Mutations in a nanobody against a bacterial anti-sigma factor antagonist

Target, a bacterial anti-sigma factor antagonist: MQASILNEAGKAVIKLVGRFDFNTHREFRGSYEPLVSDTSVRSVVVDFSGVDYLDSSALGMLLMLRDKLGGANKEVALTGVRGNVKQVLDIANFGKLFQIS

Starting nanobody, numbered sequentially along the chain: EVQLVESGGGLVQPGGSLTLSCAASGFTFSKYAMAWYRQAPGKKRELVAGILSDGLSSYMDSVKGRFTISRDNAKNSVYLQMNSLRAEDTAVYYCATNLRDDHGGFYAIFDPDLWGQGTLVTVSS

Predicted complex (target, then binder):
């Protein structure tokens, strides 16, 4: 998996490409951890449009991201959710935890 | 006293096998996910495998198919069976958990706060 960040006007977008699974924990944490302390960032969007697979570890990593950014008073949303990713997130009821589009 | 104690490390030839053990004490072991990490000389400590409180296990690709993580809640122990060992597996191996995550969740695996002292595995011909 590759993670890339674009920050515009206090909104950071983390674009994910590839498989989001147990092996990706370090790269995923590295993409959002600097944003937790970045005072110029008010909201973070995780873009799944390039993701073709996620597992239960990925769901746990998203919950950790939500906890850390929420603790820093930053908004978190998920976007580009479609296909199998949408099915997994719907089954896990993540619409209650995140704004998903 | 809360602690994790690893054992079973040693010198082994390439292609060989070892079983590591980690004995836990001082907390309700069955509530917690457990992880094995390793640190080679001059490298960052890296995740090897994780096991949830219910036994569901996951592996980094570098060890998948060669290593097996398991747990025995009656013995308060977690194990790492290492097969087909390679020189690149040479490291100090640590078991770990997160005592703030008593739901058997991913903090114990990805963000541990309790570590053992480690056991050295050397793979050399």
């Amino acid at each position: 998996m590759q993670a890339s960040i674009l920050n515009e006007a206090g909104k950071a977008v983390i674009k994910l490409v590839g498989r989001f699974d147990f092996n990706t924990h370090r790269e995923f944490r590295g993409s959002y951890e600097p944003l937790v302390s970045d005072t110029s960032v008010r909201s973070v969007v995780v873009d799944f449009s390039g993701v073709d697979y996620l597992d239960s570890s990925a769901l746990g990593m998203l919950l950790m991201l939500r906890d850390k950014l929420g603790g820093a008073n930053k908004e978190v949303a998920l976007t580009g959710v479609r296909g199998n990713v949408k099915q997994v997130l719907d089954i896990a009821n993540f619409g209650k935890l995140f704004q998903i589009s | 006293e809360v602690q994790l104690v690893e054992s079973g490390g040693g010198l082994v030839q390439p292609g060989g096998s070892l079983t590591l053990s980690c004995a836990a004490s001082g907390f309700t072991f069955s509530k917690y996910a457990m992880a094995w990490y390793r640190q080679a000389p001059g490298k960052k400590r890296e995740l090897v495998a994780g096991i949830l409180s219910d036994g569901l296990s996951s592996y980094m690709d570098s060890v998948k198919g060669r290593f097996t993580i398991s747990r025995d809640n009656a013995k308060n122990s977690v194990y790492l069976q290492m097969n087909s060992l390679r020189a690149e597996d040479t490291a100090v191996y640590y078991c770990a958990t997160n005592l703030r995550d008593d739901h058997g969740g991913f903090y114990a695996i990805f963000d541990p706060d309790l570590w053992g002292q480690g056991t050295l595995v050397t793979v050399s011909s």

All structures and binding effects here are model predictions rather than measurements, and experiments might show something different.

Design 1. The predicted outcome of F106Y/I109R for engagement of the target is a loss. Both positions lie in the nanobody's CDR3 loop, where F106 rests against target S56, S57 and G60, and I109 against target F22. The mutations add a hydroxyl to one hydrophobic side chain and replace the other with a charged one. The variant has no reliable modelled pose, so neither can be singled out, and the starting nanobody remains the running best.

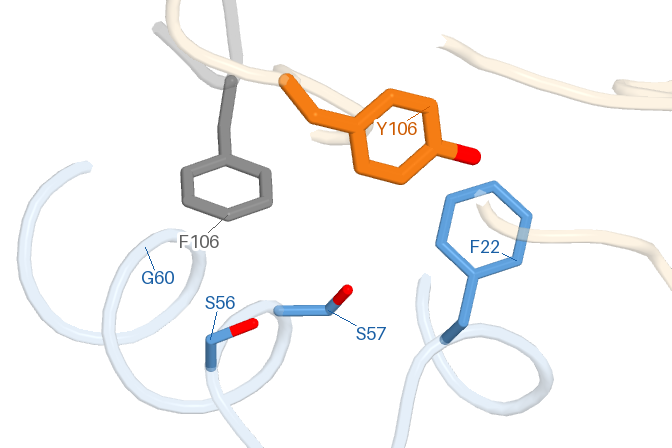
F106Y overlaid on the earlier pose near target F22, S56, S57 and G60, with the old side chain gray, the new one orange and target residues blue. Dashes in these pictures mark polar contacts in a single prediction; the discussion ignores those that don't recur across predictions.

Design 2. All told, the F106S/F110H variant is predicted to bind more weakly. In the running best, CDR3 residue F110 sits among target F22, H25, S57, M61 and M64, and makes a backbone hydrogen bond to target R29. Histidine probably suits these largely nonpolar surroundings less well, while serine removes the ring at 106, but the variant cannot be placed with confidence.

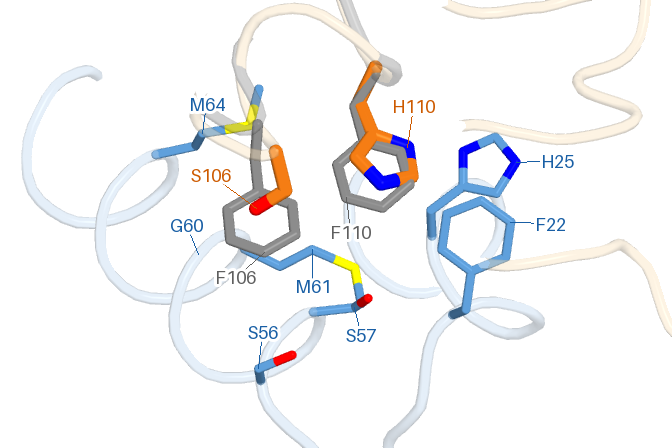
F106S and F110H overlaid on the earlier pose, with target F22, H25, S56, S57, G60, M61 and M64.

Design 3. In simulations of the complex, the S58T/F106I variant is predicted to bind less favorably than the running best. S58, in CDR2, originally lies against target F22. Both new side chains branch close to the backbone and may fit poorly where a small serine and a flat ring sat, although no dependable pose is available to confirm this.

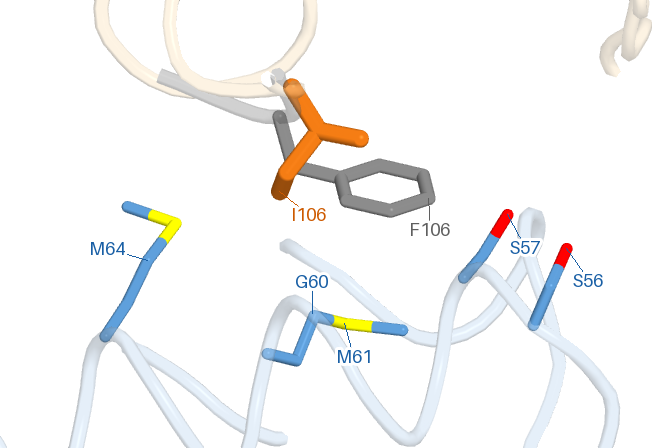
F106I superimposed on the earlier pose beside target S56, S57, G60, M61 and M64.

Design 4. For K31T/F110Y, the computed outcome is a loss of binding. K31, in CDR1, has no stable contact with the target, so suspicion falls on the hydroxyl added at 110, close to the target's methionines. This remains an inference, since the mutations come together and the variant's placement is uncertain.

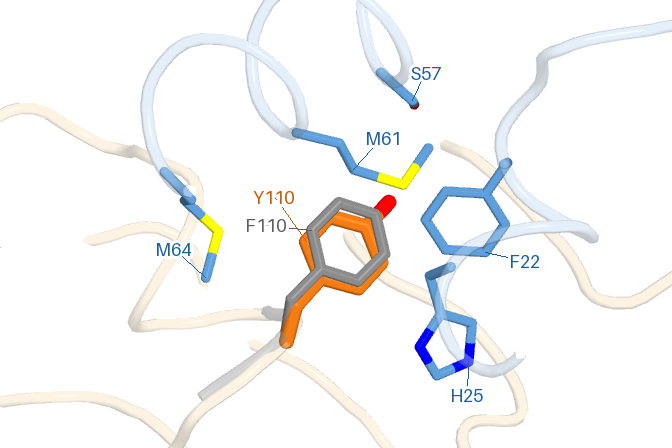
F110Y superimposed on the earlier pose among target F22, H25, S57, M61 and M64.

Design 5. Overall, the D111S variant is expected to bind the target more weakly. D111, in CDR3, forms salt bridges with target R29 and K68. No trustworthy pose emerges for the variant, but a short, neutral serine presumably gives up both charge pairs and offers little packing in return.

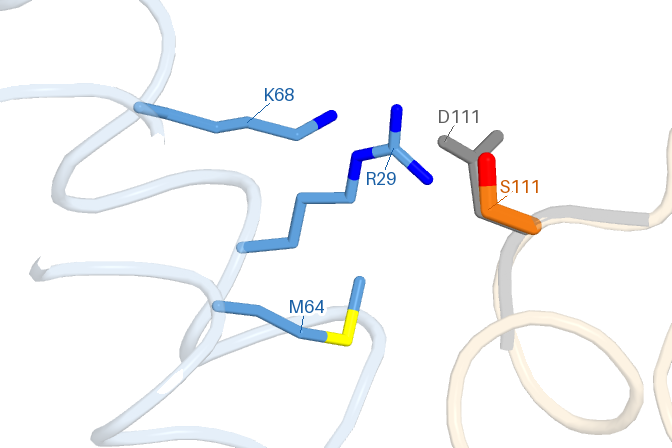
D111S overlaid on the earlier pose, with target R29, M64 and K68.

Design 6. In simulations, the D101R/F106W variant is predicted to bind far more favorably than the running best. In CDR3, D101 has no lasting target contact, whereas R101 forms a salt bridge with target D67. W106 keeps the contacts with target S56, S57 and G60, and its larger ring also reaches target F22. Nanobody Y107 gains packing against target K68 as well. The new charge pair and the broader aromatic surface may both contribute, and both mutations are carried forward.

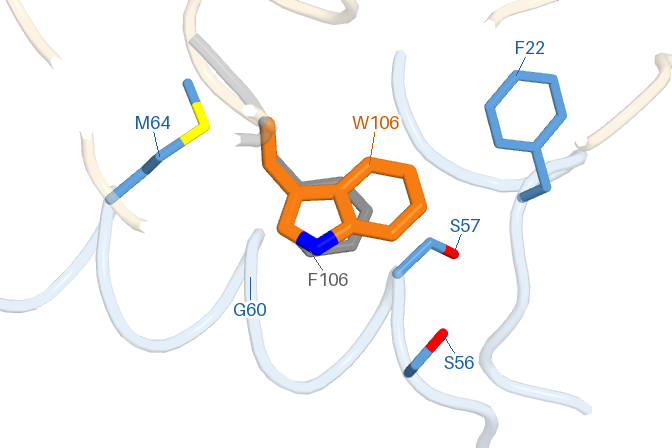
F106W with target F22, S56, S57, G60 and M64.

Design 7. The predicted outcome of L56S for engagement of the target is an improvement. The nanobody's L56, in CDR2, only grazes the target's S56, and the serine that replaces it makes no persistent contact. Elsewhere, CDR3 residue H103 gains packing against target L63. Removing a little-used hydrophobic side chain may let the loops settle differently, but the local contacts do not explain the gain. L56S joins the running best.

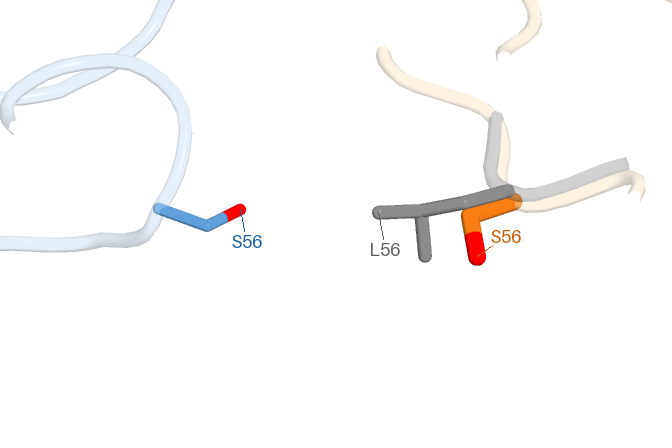
The nanobody's L56S mutation beside the target's S56.

Design 8. All told, the W106Y/Y107R variant is predicted to bind far more weakly. Y106 still lies against target S56, S57 and G60 and adds a hydrogen bond to that S56, but no longer reaches target F22. In the running best, Y107 packs against target M64 and K68 and hydrogen-bonds to target D67. R107 keeps the M64 contact, loses K68 and forms a salt bridge with D67, while nanobody R101 loses its own. The two arginines may compete for one carboxylate, so that aromatic packing is lost with no net gain in charge pairing.

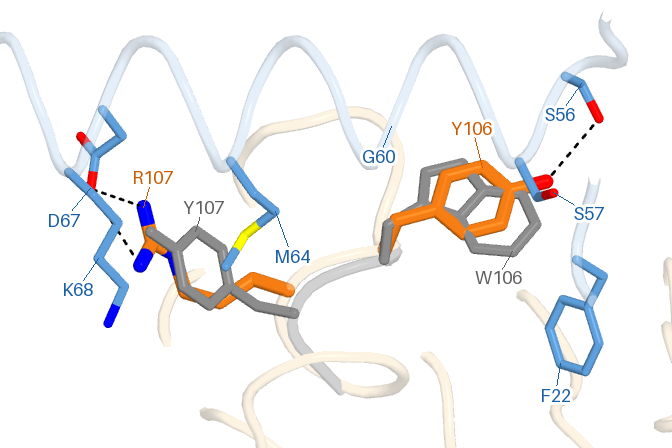
W106Y and Y107R with target F22, S56, S57, G60, M64, D67 and K68.

Design 9. In the modelled complex, the H103V/D111L variant binds more favorably than the running best. V103 touches target L63 and D67, as the histidine does. L111 gives up the salt bridges to target R29 and K68 and instead packs against R29, while nanobody W106 exchanges target F22 for M64. Unlike the serine of design 5, leucine may make up for the lost charge by covering the nonpolar part of the arginine side chain. The separate effects of the two mutations are unresolved, and both are carried forward.

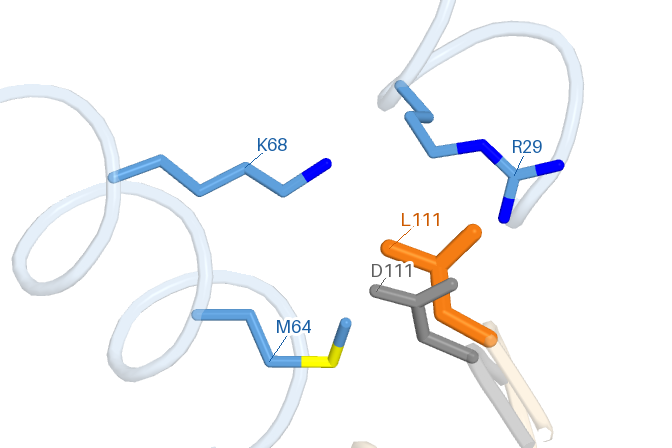
D111L with target R29, M64 and K68.

Design 10. For Y59W/Y107W, the computed outcome is a large loss of binding. Y59, in CDR2, only brushes target F22 and N23, whereas Y107 lies against target M64, D67 and K68 and hydrogen-bonds to D67. Tryptophan is bulkier and lacks the tyrosine hydroxyl, which could spoil that fit. Without a reliable pose, however, the loss cannot be assigned to either position.

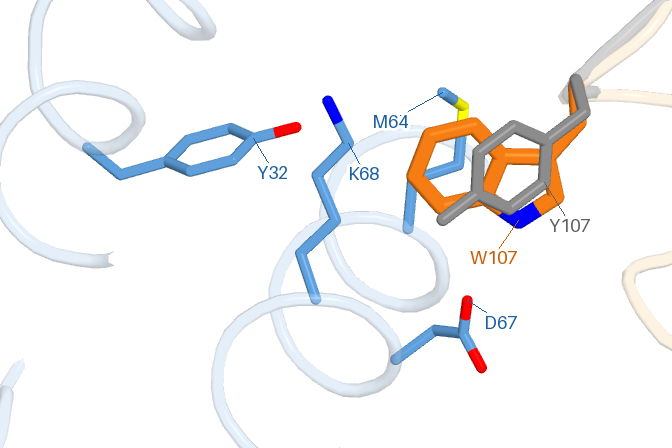
Y107W overlaid on the earlier pose near target Y32, M64, D67 and K68.

Design 11. Overall, the L111S variant is expected to bind far more weakly. Leucine's packing against target R29 gives way to glancing contacts with target R29 and M64. The effect spreads along CDR3, as V103 loses target L63 and D67, and W106 shifts from target M64 back to F22. This single mutation shows that the predictions strongly prefer leucine to serine here, plausibly because its bulk also helps seat the rest of the loop.

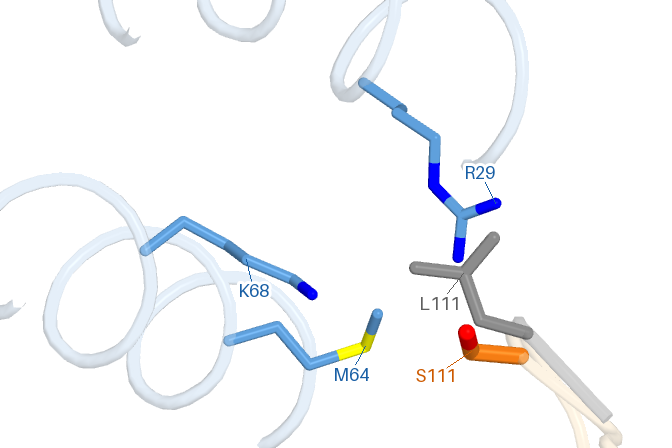
L111S with target R29, M64 and K68.

Design 12. In simulations, the Y59L/F110N variant is predicted to bind far less favorably than the running best. Position 59 stays at the margin of the interface. N110 hydrogen-bonds to target H25 and still touches target M64, but the ring's packing against target F22, H25, S57 and M61 is gone, and nanobody W106 loses target S56. The likelier cause is the change at 110, where a hydrogen bond seems a poor exchange for a well-enclosed phenyl ring.

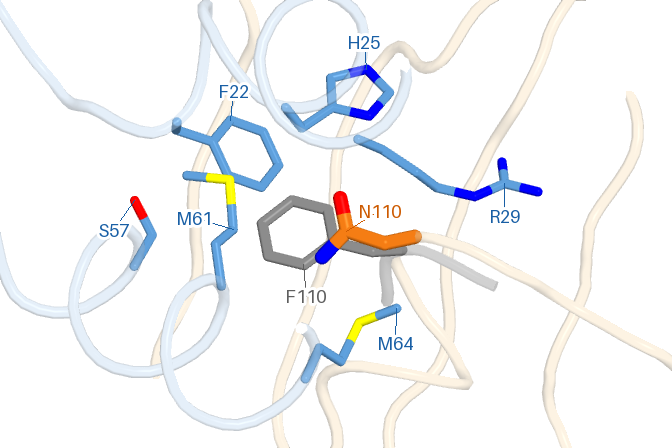
F110N among target F22, H25, R29, S57, M61 and M64.

Design 13. The predicted outcome of W106T for engagement of the target is a large loss. W106 covers target S56, S57, G60 and M64, whereas T106 is modelled at a different patch, against target L63, F94 and L97, with a hydrogen bond to the backbone of target A92. Nanobody F110 also loses its backbone hydrogen bond to target R29. Because glycine has no side chain, the helix around target G60 probably offers a shallow surface that a broad ring can cover and threonine cannot.

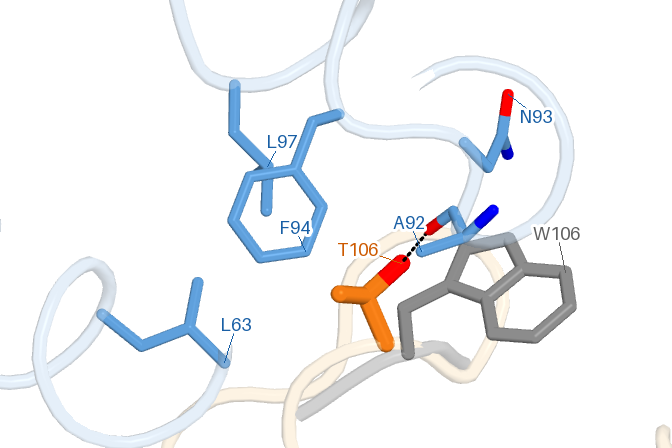
W106T with target L63, A92, N93, F94 and L97, the earlier nanobody superimposed on the new pose.

Design 14. All told, the S58L variant is predicted to bind far more weakly. S58 sits against target F22, but L58 meets target S57 instead, and nanobody Y107 loses its packing against target D67. There may be too little room beside F22 for a larger side chain, forcing the nanobody to shift. That reading also fits the loss with threonine in design 3.

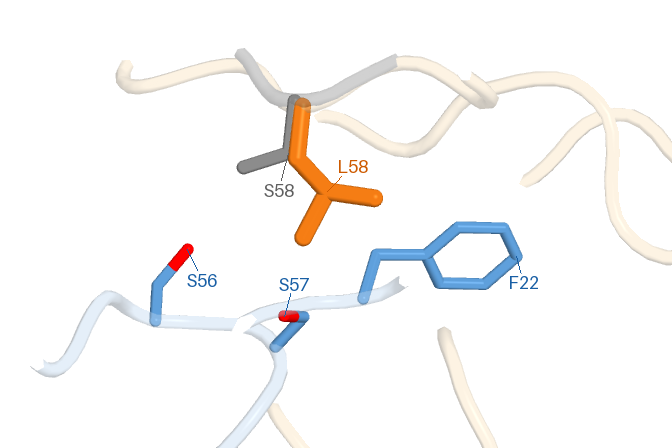
S58L with target F22, S56 and S57, the earlier nanobody superimposed on the new pose.

Design 15. In the modelled complex, the Y107L/L111Y variant binds far less favorably than the running best. Y111 keeps the contact with target R29, adds target M64 and K68, and hydrogen-bonds to target Y32. L107, however, retains only target M64. Nanobody R101 and V103 also lose their hold on target D67, and W106 moves from target M64 to F22. The losses around D67 appear to outweigh the added contacts at 111, although neither mutation is tested alone.

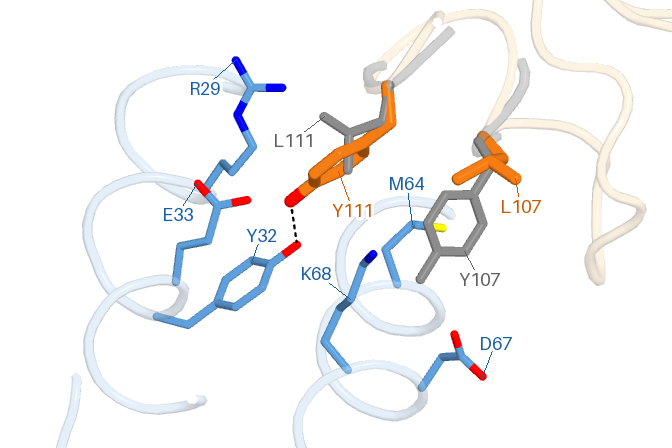
Y107L and L111Y with target R29, Y32, E33, M64, D67 and K68.

Design 16. For R101H/Y107V, the computed outcome is a large loss of binding. Histidine, shorter than arginine and mostly neutral, gives up the salt bridge to target D67 and finds no stable partner. V107 only skims target M64 and cannot supply the tyrosine's hydrogen bond. Nanobody V103 shifts from target D67 to M64, and W106 from target M64 to F22. As in design 15, stripping D67 of its partners is a plausible cause.

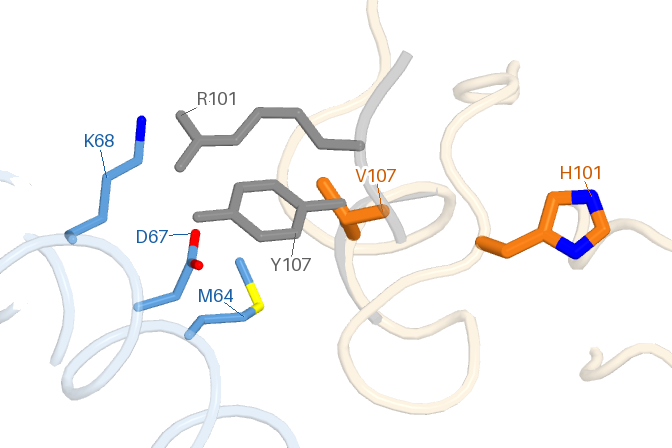
R101H and Y107V with target M64, D67 and K68.

Design 17. Overall, the S58E/V103Y variant is expected to bind far more weakly. E58 keeps the contact with target F22 but brings a negative charge close to target D55. Y103 still lies against target L63 and D67 and adds a hydrogen bond to D67, which loses its salt bridge with nanobody R101 and its packing with Y107. Nanobody W106 again trades target M64 for F22. Charge repulsion, crowding around D67, or both could account for the loss.

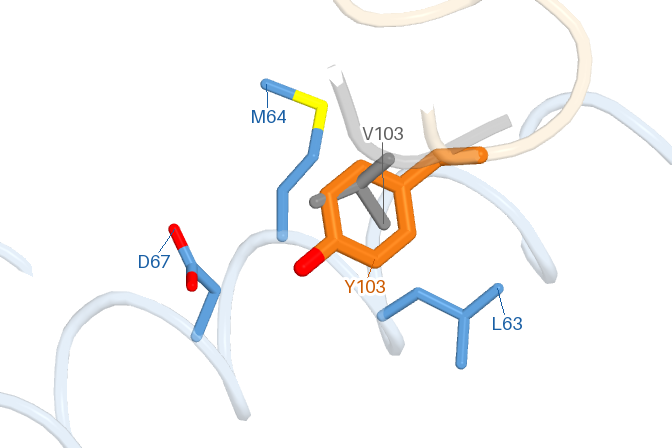
V103Y with target L63, M64 and D67.

The best of the series is design 9, which carries L56S/D101R/H103V/F106W/D111L. It is predicted to bind far better than the starting nanobody, and its interface is modelled with confidence.

Its sequence is: EVQLVESGGGLVQPGGSLTLSCAASGFTFSKYAMAWYRQAPGKKRELVAGILSDGSSSYMDSVKGRFTISRDNAKNSVYLQMNSLRAEDTAVYYCATNLRRDVGGWYAIFLPDLWGQGTLVTVSS

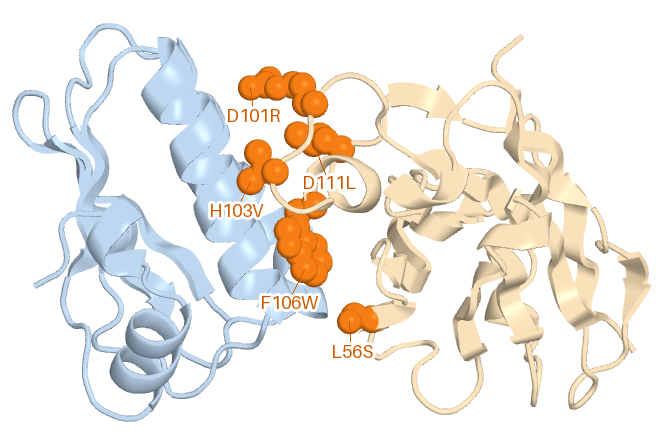
The whole final complex, with the target pale blue, the nanobody pale orange and the side chains that differ from the start shown as orange spheres.

Against this largely helical site, the predictions favor three aromatic side chains in CDR3. Phenylalanine at 110 fits among target F22, H25, S57, M61 and M64. Tryptophan at 106 covers the surface around target G60. Tyrosine at 107 combines packing against target M64 and K68 with a hydrogen bond to target D67. Every variant that replaces one of these ranks lower, although only position 106 is tested by a single mutation.

Around these rings, the favored nanobody has arginine at 101 to pair with target D67, a compact valine at 103 against target L63, and a hydrophobic leucine at 111 along target R29. In CDR2, the predictions prefer a small serine both at 58, beside target F22, and at 56, which needs no contact. Nanobody I109 and framework residues R45, L47, M60 and D61 complete the interface across target F22, N23, H25 and R26. The framework positions are never varied, so their preferences are unknown.

The predictions argue against polar replacements at 110, smaller side chains at 106, serine at 111, bulk or negative charge at 58, and changes that displace R101 or Y107 from target D67. They generally favor preserving the aromatic packing and that charge pair over adding a new polar contact at their expense.